Reading a nanobody interface with a Pcc1-like protein, swap by swap

The target is a Pcc1-like subunit of the KEOPS complex from an unclassified member of the Halobacteriales, and the sequence used may be just one domain of it.

Target sequence: MMILHKTRGDQHATERTFRVRTAIRVPRNDGSELLADATRRVETTEGVDSAEVVELHGVDPGLSATTVRLEIRVDAKLEVAVLERRLADAPGVETVGNVERE

Starting nanobody: QVQLVESGGGLVQAGGSLRLSCAASRRDSLLYAMAWFRQAPGKEREFVAKISWATGRATYGDSVKGRFTISRDNAEYLVYLQMDSLKPEDTAVYYCAAFVFVVRGGTVSKYTYWGQGTQVTVSS

A model of the two together, with the target as the first chain:
């Protein structure tokens, strides 16, 4: 028996806003692009619609890279667990913590 | 310390356009956003537009959406406000603001710096 009667509307996740604490390692540069580079790593993560720095908690210089500790507002159509996993896998992202829905 | 200089204000007829500019004079701070606010006589200061310095994404106050556009030139530390379809209720002193993180001895502080303002007057 062939059942052919529902084009589904797929279940799109609702756009949500998250506050994310993260430490991001940015390769050495002159410092003027530090926040832009870190933010771009979050914003280019699959499923992220936008990212904006809310707080800077610290800047930790190293020999080959600087680690920035940020709080970022993220808009995404993702569940919190998916967002957290994808951010943790993003290049340069060292830690992902305190992912909270706003 | 960041110093901000606004320009481009003036008198314009309703339906007209103006472009405001704001120049930042220092580059040794971690700028994360710039914005325009306005204040008409007897009213509280009102948010107009904000631009993220990192991404160039903009947000707008409800009263100006669709009529005003904020943009930036990262290299020159300039922000612009293009104001179209101006109305008498847009009459105000327009202020540029810069939002900055300052890192000193491992401590991070947030500061907001303001320009002196530029007058925009829209006549009917």
């Amino acid at each position: 028996m062939m059942i052919l009667h529902k084009t589904r509307g797929d279940q799109h996740a609702t756009e949500r806003t998250f506050r994310v604490r993260t430490a991001i390692r940015v390769p050495r540069n002159d410092g003027s692009e530090l926040l832009a580079d870190a933010t771009r790593r979050v914003e280019t993560t699959e499923g992220v619609d936008s990212a904006e720095v809310v707080e800077l908690h610290g800047v930790d210089p190293g020999l080959s890279a600087t680690t920035v500790r940020l709080e970022i507002r993220v808009d995404a159509k993702l569940e919190v667990a998916v967002l957290e996993r994808r951010l943790a896998d993003a290049p340069g992202v060292e830690t992902v913590g305190n992912v909270e829905r706003e | 310390q960041v110093q901000l200089v606004e320009s481009g204000g003036g008198l314009v007829q309703a339906g007209g356009s103006l472009r405001l500019s704001c120049a930042a004079s220092r580059r040794d701070s971690l700028l994360y956003a710039m914005a325009w606010f306005r204040q008409a006589p007897g009213k509280e200061r009102e948010f107009v537009a904000k631009i993220s310095w990192a991404t160039g994404r903009a947000t707008y106050g409800d009263s100006v959406k669709g009529r005003f556009t904020i943009s930036r030139d990262n290299a020159e530390y300039l922000v612009y406000l293009q104001m179209d379809s101006l109305k008498p209720e847009d009459t105000a002193v327009y202020y540029c603001a810069a939002f900055v993180f300052v890192v000193r001895g491992g401590t991070v502080s947030k500061y907001t710096y303001w320009g002196q303002g530029t007058q925009v007057t829209v006549s009917s």

The site pairs a helix, carrying the target's Leu35, Ala36, Thr39 and Glu43, with a strand running from Ser50 to Gly58, where hydrophobic residues mix with the acidic Glu52 and Glu55. Numbering is sequential along each chain and follows no antibody scheme.

Every structure here is computed, and every verdict on binding is a prediction, not a measurement. Each variant is compared with the parent, the best design up to that point.

1. Problem: In the binder's CDR3, Phe101 rests against the target's Leu35, Val53, Glu55 and Leu56. What does Phe101Leu do? Solution: The swap is predicted to be severely damaging, and no reliable binding pose emerges. Leucine is still hydrophobic, but it probably lacks the breadth to cover helix and strand together.

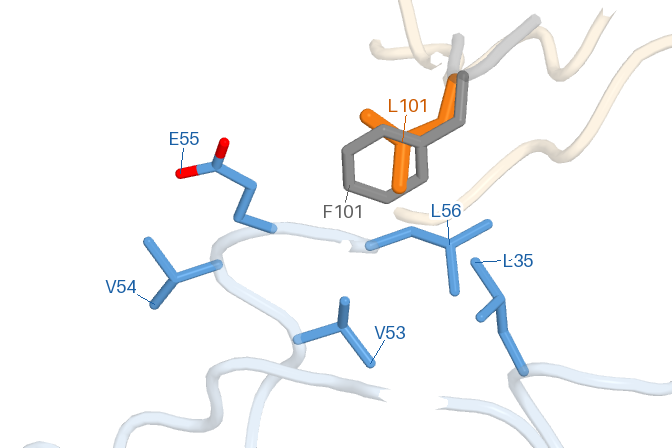
Phe101Leu near the target's Leu35, Val53 and Leu56, with the old side chain gray, the new one orange and target residues blue. Dashes in these pictures mark polar contacts in a single prediction; some don't hold up in repeat predictions, and the text doesn't count them.

2. Problem: Arg57, in CDR2, lies against the target's Ser50 and hydrogen-bonds to the backbone of its Asp49. How does Arg57His fare? Solution: It is predicted to be tolerated, with no gain, so the parent stays. Histidine keeps the Ser50 contact and drops the hydrogen bond, which suggests that this bond contributes little.

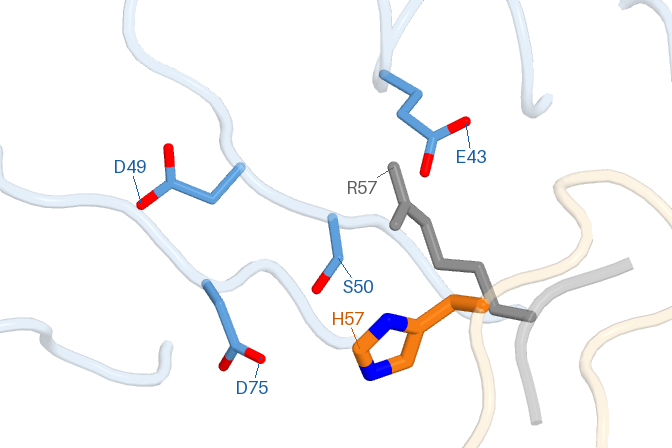
Arg57His beside the target's Glu43, Asp49 and Ser50.

3. Problem: Leu31, in CDR1, only grazes the target's Leu35. What follows from Leu31Trp? Solution: The larger residue is predicted to be tolerated, and the parent is unchanged. Tryptophan also just brushes Leu35, so its extra bulk apparently finds nothing to bury itself against.

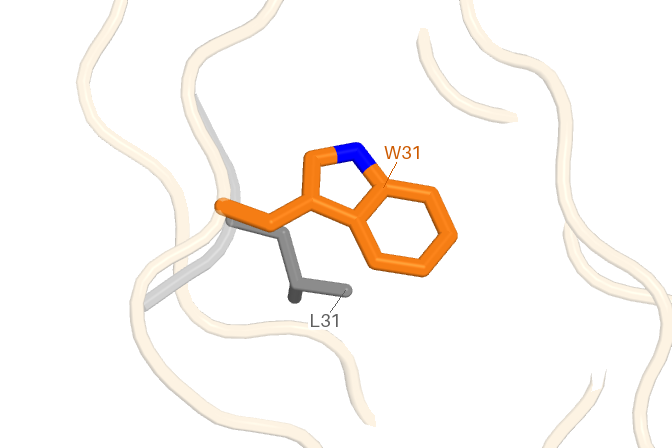
Leu31Trp, with no target residue near enough to draw.

4. Problem: Ala54, in CDR2, meets the target's helix at Ala36 and Thr39. What is the effect of Ala54Pro? Solution: This swap is predicted to be advantageous, and the variant becomes the parent. Proline sits against the target's Leu35 and Ala36, while the binder's Thr55 picks up Thr39. The ring may both supply a compact hydrophobic surface and steady the loop.

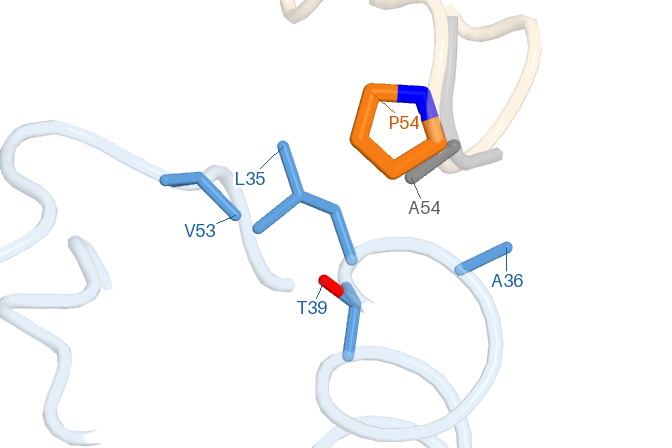
Ala54Pro beside the target's Leu35, Ala36 and Thr39.

5. Problem: Lys110, in CDR3, forms a salt bridge with the target's Glu55. What happens with Lys110Tyr? Solution: The change is predicted to be highly damaging, leaving no dependable pose. Tyrosine cannot supply the positive charge, so the ion pair is probably an important anchor, although the ring's bulk could also interfere.

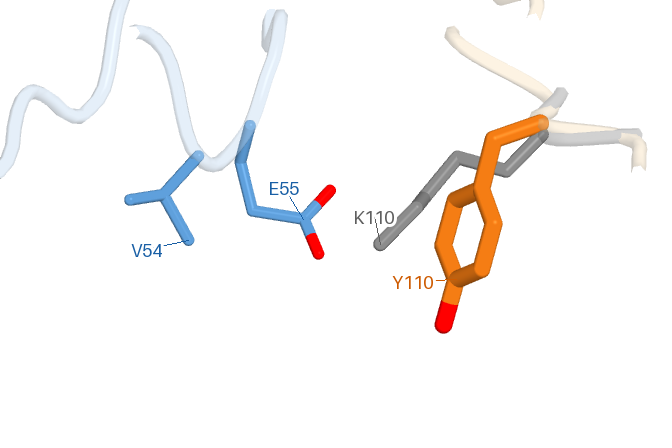
Lys110Tyr near the target's Val54 and Glu55, with the variant laid onto the parent's pose.

6. Problem: The binder's Thr55 touches the target's Thr39 and Glu43. How does Thr55Leu compare? Solution: Leucine is predicted to be damaging. It keeps both contacts and even reaches the target's Ala51, so touching more is no guarantee of improvement. A purely hydrocarbon side chain may suit these polar neighbors less well than one with a hydroxyl.

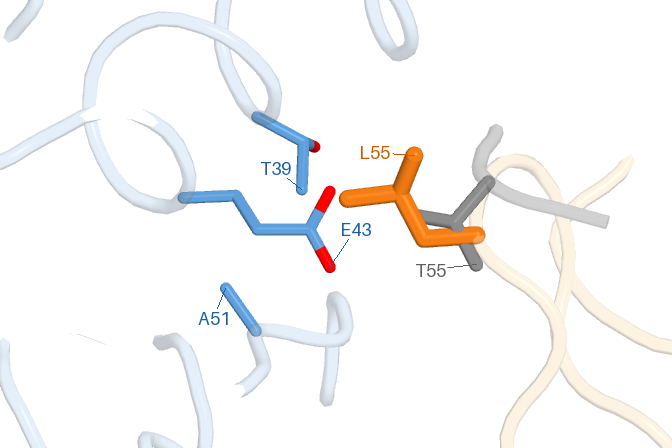
Thr55Leu among the target's Thr39, Glu43 and Ala51.

7. Problem: With the binder's Thr55 still against the target's Thr39 and Glu43, what does Thr55Ser do? Solution: It is predicted to be tolerated, without displacing the parent. Serine hydrogen-bonds to the target's Glu52, the binder's Pro54 reaches Val53, and Arg57 trades packing on Ser50 for a hydrogen bond to it. Two salt bridges go, from the binder's Lys50 to Glu52 and from Arg57 to Glu43. Gains and losses seem to cancel.

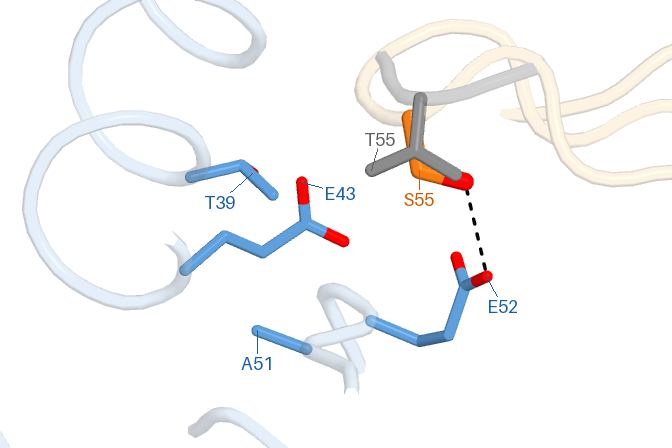
Thr55Ser near the target's Thr39, Glu43 and Glu52.

8. Problem: Arg26, in CDR1, has no lasting contact with the target. What comes of Arg26Thr? Solution: The swap is predicted to be neutral and is not carried forward. Threonine makes no stable contact either, as expected for a position outside the working interface.

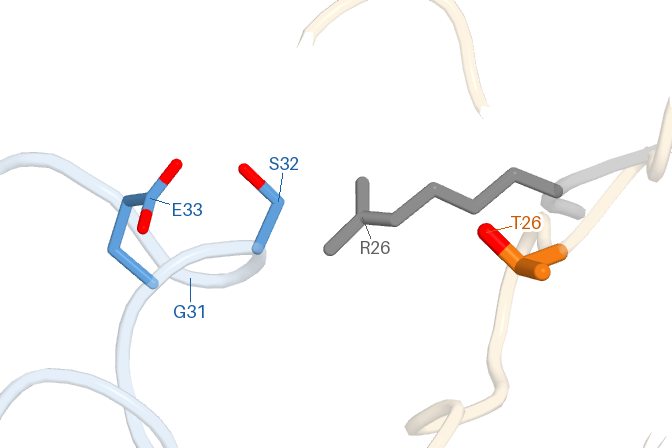
Arg26Thr with the target's Gly31, Ser32 and Glu33.

9. Problem: Thr55Val replaces the hydroxyl of the binder's threonine, next to the target's Thr39 and Glu43, with a methyl group. What is the result? Solution: Valine is predicted to be damaging, though it keeps both contacts and the binder's Lys110 gains a hydrogen bond to the target's Val54 backbone. Since valine and threonine have nearly the same shape, the missing hydroxyl is the likely cause.

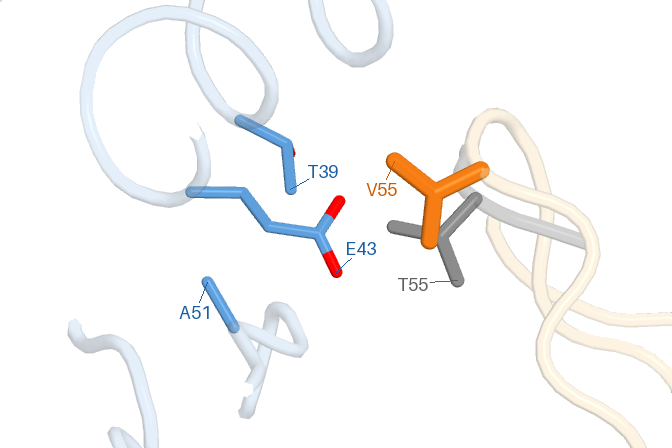
Thr55Val beside the target's Thr39, Glu43 and Ala51.

10. Problem: Tyr32, in CDR1, lightly touches the target's Leu35 and Val53. How does Tyr32Met perform? Solution: Methionine is predicted to be advantageous and joins Pro54 in the new parent. It settles against the target's Val54, perhaps because a flexible chain fits the strand better than a rigid ring. CDR2 contacts shift too: at the target's Glu52, the binder's Thr55 gains packing and a hydrogen bond, and Arg57 takes over the salt bridge from Lys50.

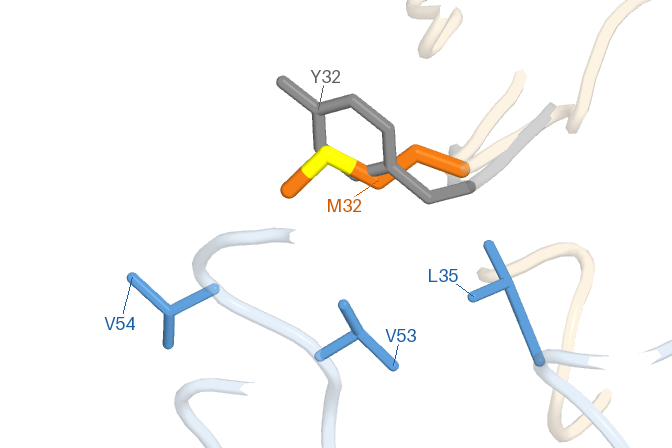
Tyr32Met near the target's Leu35, Val53 and Val54.

11. Problem: The binder's Thr55 now touches the target's Thr39 and Glu52, hydrogen-bonding to the latter. What does Thr55Ile bring? Solution: The variant is predicted to be severely damaging. Isoleucine retains only Thr39. The target's Glu52 also loses its links to the binder's Ser52 and Arg57, though Lys50 pairs with it again. As with leucine and valine, removing the hydroxyl appears costly.

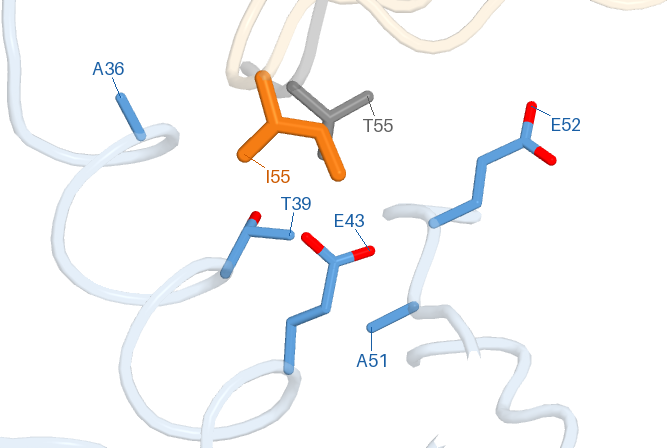
Thr55Ile among the target's Thr39, Glu43 and Glu52.

12. Problem: The binder's Arg57 now forms salt bridges with the target's Glu43 and Glu52, touches Ser50 and hydrogen-bonds to the Ala51 backbone. What about Arg57Glu? Solution: Reversing the charge is predicted to be very damaging. The nanobody adopts a different pose, in which the glutamate has no steady partner. Repulsion from the acidic patch is a plausible reason, and would fit the mild effect of histidine in an earlier parent.

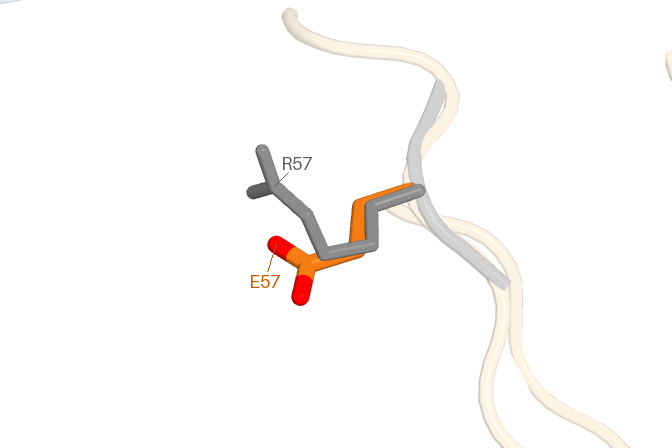
Arg57Glu, with the old binder laid onto the new pose and no target residue near enough to draw.

13. Problem: The binder's Phe101 still spans the target's Leu35, Val53, Glu55 and Leu56. Where does Phe101Pro lead? Solution: Proline is predicted to be strongly damaging. It holds only Leu56, and new contacts from the binder's Met32 to Val53 and Val108 to His57 do not compensate. Together with the leucine result, this points to a need for a large, flat side chain.

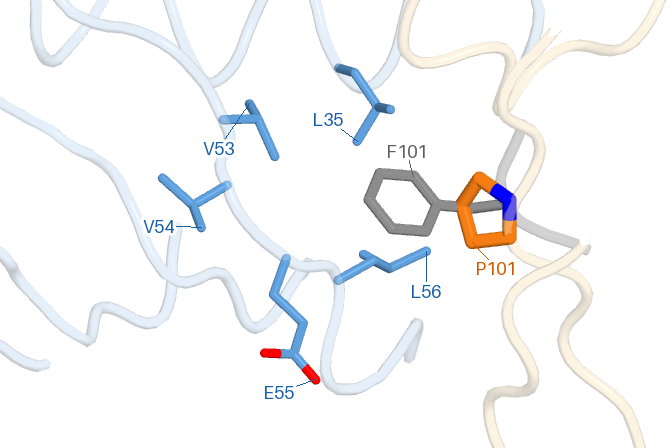
Phe101Pro facing the target's Leu35, Val53, Glu55 and Leu56.

14. Problem: In this parent, the binder's Pro54 leans on the target's Leu35. What happens when Pro54Ala restores the starting residue? Solution: The reversal is predicted to be severely damaging. Alanine touches the target's Ala36 instead, and the binder's Ser52 and Thr55 lose their hydrogen bonds to Glu52, while Lys50 regains its salt bridge there. Proline may therefore help to position its neighbors.

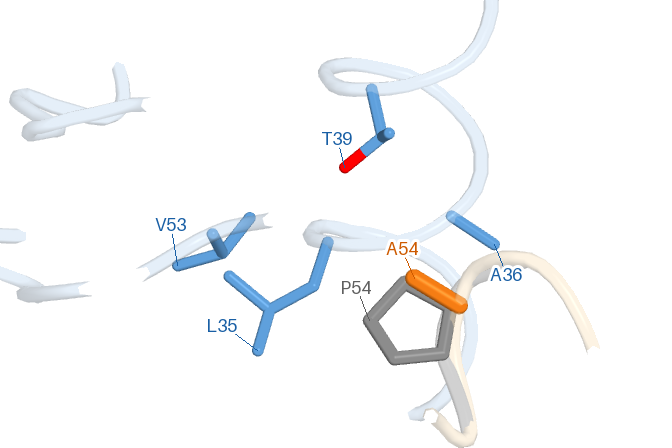
Pro54Ala next to the target's Leu35, Ala36 and Thr39.

15. Problem: What does Pro54Asp do at the same binder position, where proline contacts the target's Leu35? Solution: Aspartate is predicted to be highly damaging, and no convincing pose is found. It removes the ring's constraint and probably puts a negative charge against a hydrophobic patch, close to the target's acidic Glu52.

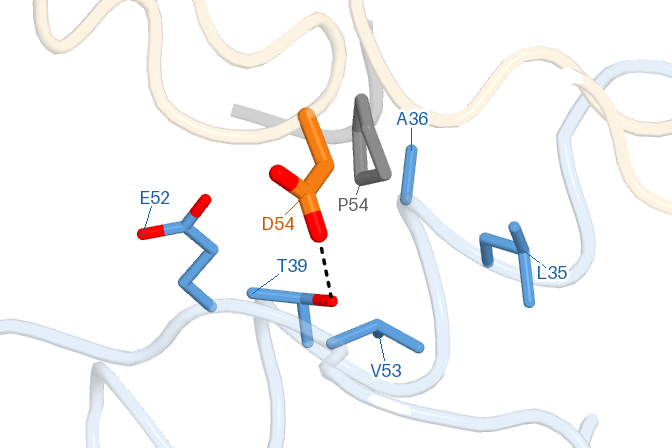
Pro54Asp near the target's Leu35, Ala36 and Glu52.

16. Problem: Leu30, in CDR1, skims the target's Leu35, Leu56 and Val59. How does Leu30Ile fare? Solution: The isomer is predicted to be tolerated, and the parent stays. Isoleucine sits more firmly on Leu35, but the binder's Phe101 loses contact with the target's Val53, which looks like an even trade.

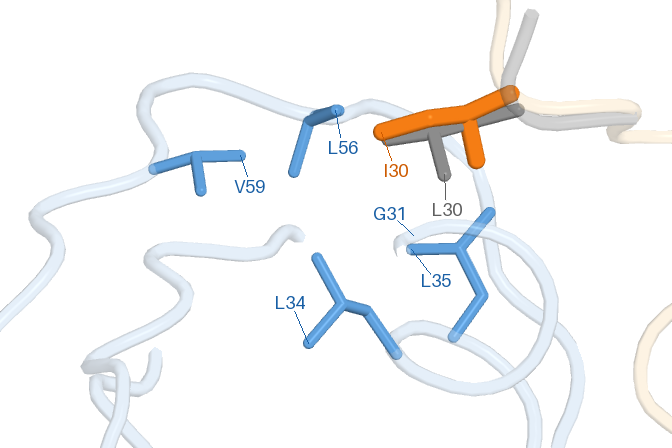
Leu30Ile near the target's Leu35, Leu56 and Val59.

17. Problem: Pro54Met puts a long, flexible side chain where the binder's proline meets the target's Leu35. What is the outcome? Solution: It is predicted to be severely damaging. Methionine reaches both Leu35 and Val53, but the binder's Met32 leaves the target's Val54 and Thr55 loses its hydrogen bond to Glu52. With alanine and aspartate also costly, proline's shape and rigidity seem to matter more than hydrophobicity alone.

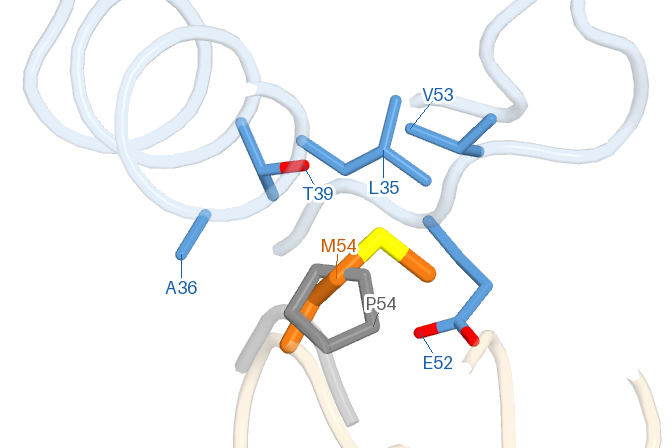
Pro54Met beside the target's Leu35, Thr39 and Val53.

18. Problem: The binder's Ser52, in CDR2, hydrogen-bonds to the target's Glu52. What does Ser52Tyr change? Solution: Tyrosine is predicted to be advantageous, making this variant the parent. It packs against the target's Thr39 and Glu52 and hydrogen-bonds to Thr39 and the Val53 backbone, probably helping by linking helix and strand. The binder's Thr55 lets go of Glu52 and Lys50 pairs with it again, while Val108 gains the target's His57 and Lys110 bonds to its Val54 backbone.

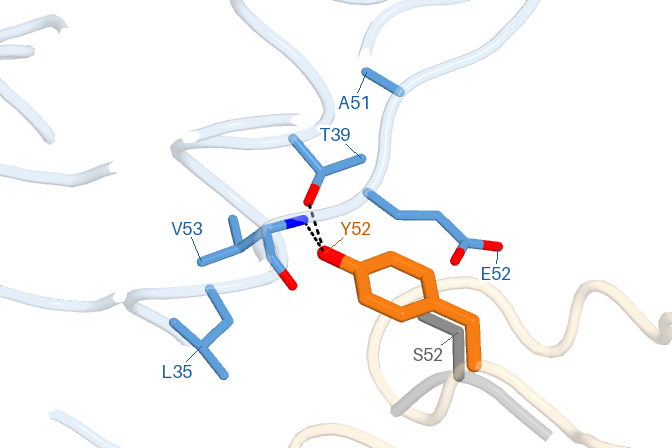
Ser52Tyr among the target's Thr39, Glu52 and Val53.

19. Problem: The binder's Tyr52 engages the target's Thr39, Glu52 and Val53. What follows from Tyr52Asp? Solution: The swap is predicted to be severely damaging, with no trustworthy pose remaining. Aspartate is probably too short to span the same gap and, unlike serine or tyrosine, brings a negative charge toward the target's Glu52.

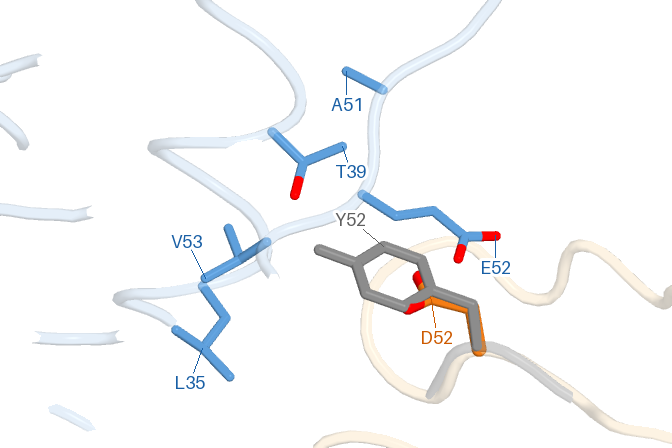
Tyr52Asp near the target's Thr39, Glu52 and Val53, with the variant laid onto the parent's pose.

The best design overall combines Tyr32Met + Ser52Tyr + Ala54Pro. It is predicted to be far better than the starting nanobody, and its interface is modelled with confidence.

Final sequence: QVQLVESGGGLVQAGGSLRLSCAASRRDSLLMAMAWFRQAPGKEREFVAKIYWPTGRATYGDSVKGRFTISRDNAEYLVYLQMDSLKPEDTAVYYCAAFVFVVRGGTVSKYTYWGQGTQVTVSS

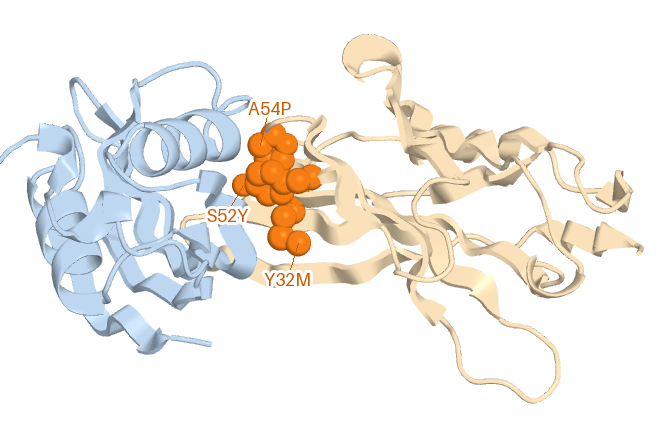
The whole final complex, with the target pale blue, the binder pale orange and the side chains that differ from the start as orange spheres.

So what does this target want? The predictions favor two aromatic binder residues that bridge helix and strand: Phe101 over the target's Leu35, Glu55 and Leu56, and Tyr52, whose hydrogen bonds reach Thr39 and the Val53 backbone. They also favor a rigid proline at binder position 54 against the helix, a flexible methionine at 32 against the target's Val54, and a small hydroxyl-bearing residue at 55.

Positive charges complement the site's acids. The binder's Lys110 pairs with Glu55, Lys50 with Glu52, and Arg57 with Glu43 and Glu52, although histidine is tolerated at 57 in the starting design. Val103 and Val108, never varied, cover the target from Leu56 to Val59, and binder positions 26, 30 and 31 accept the swaps tried without gain.

The predictions argue against acidic residues at binder positions 52, 54 and 57, purely hydrophobic ones at 55, a smaller side chain at 101, and giving up either Pro54 or Lys110.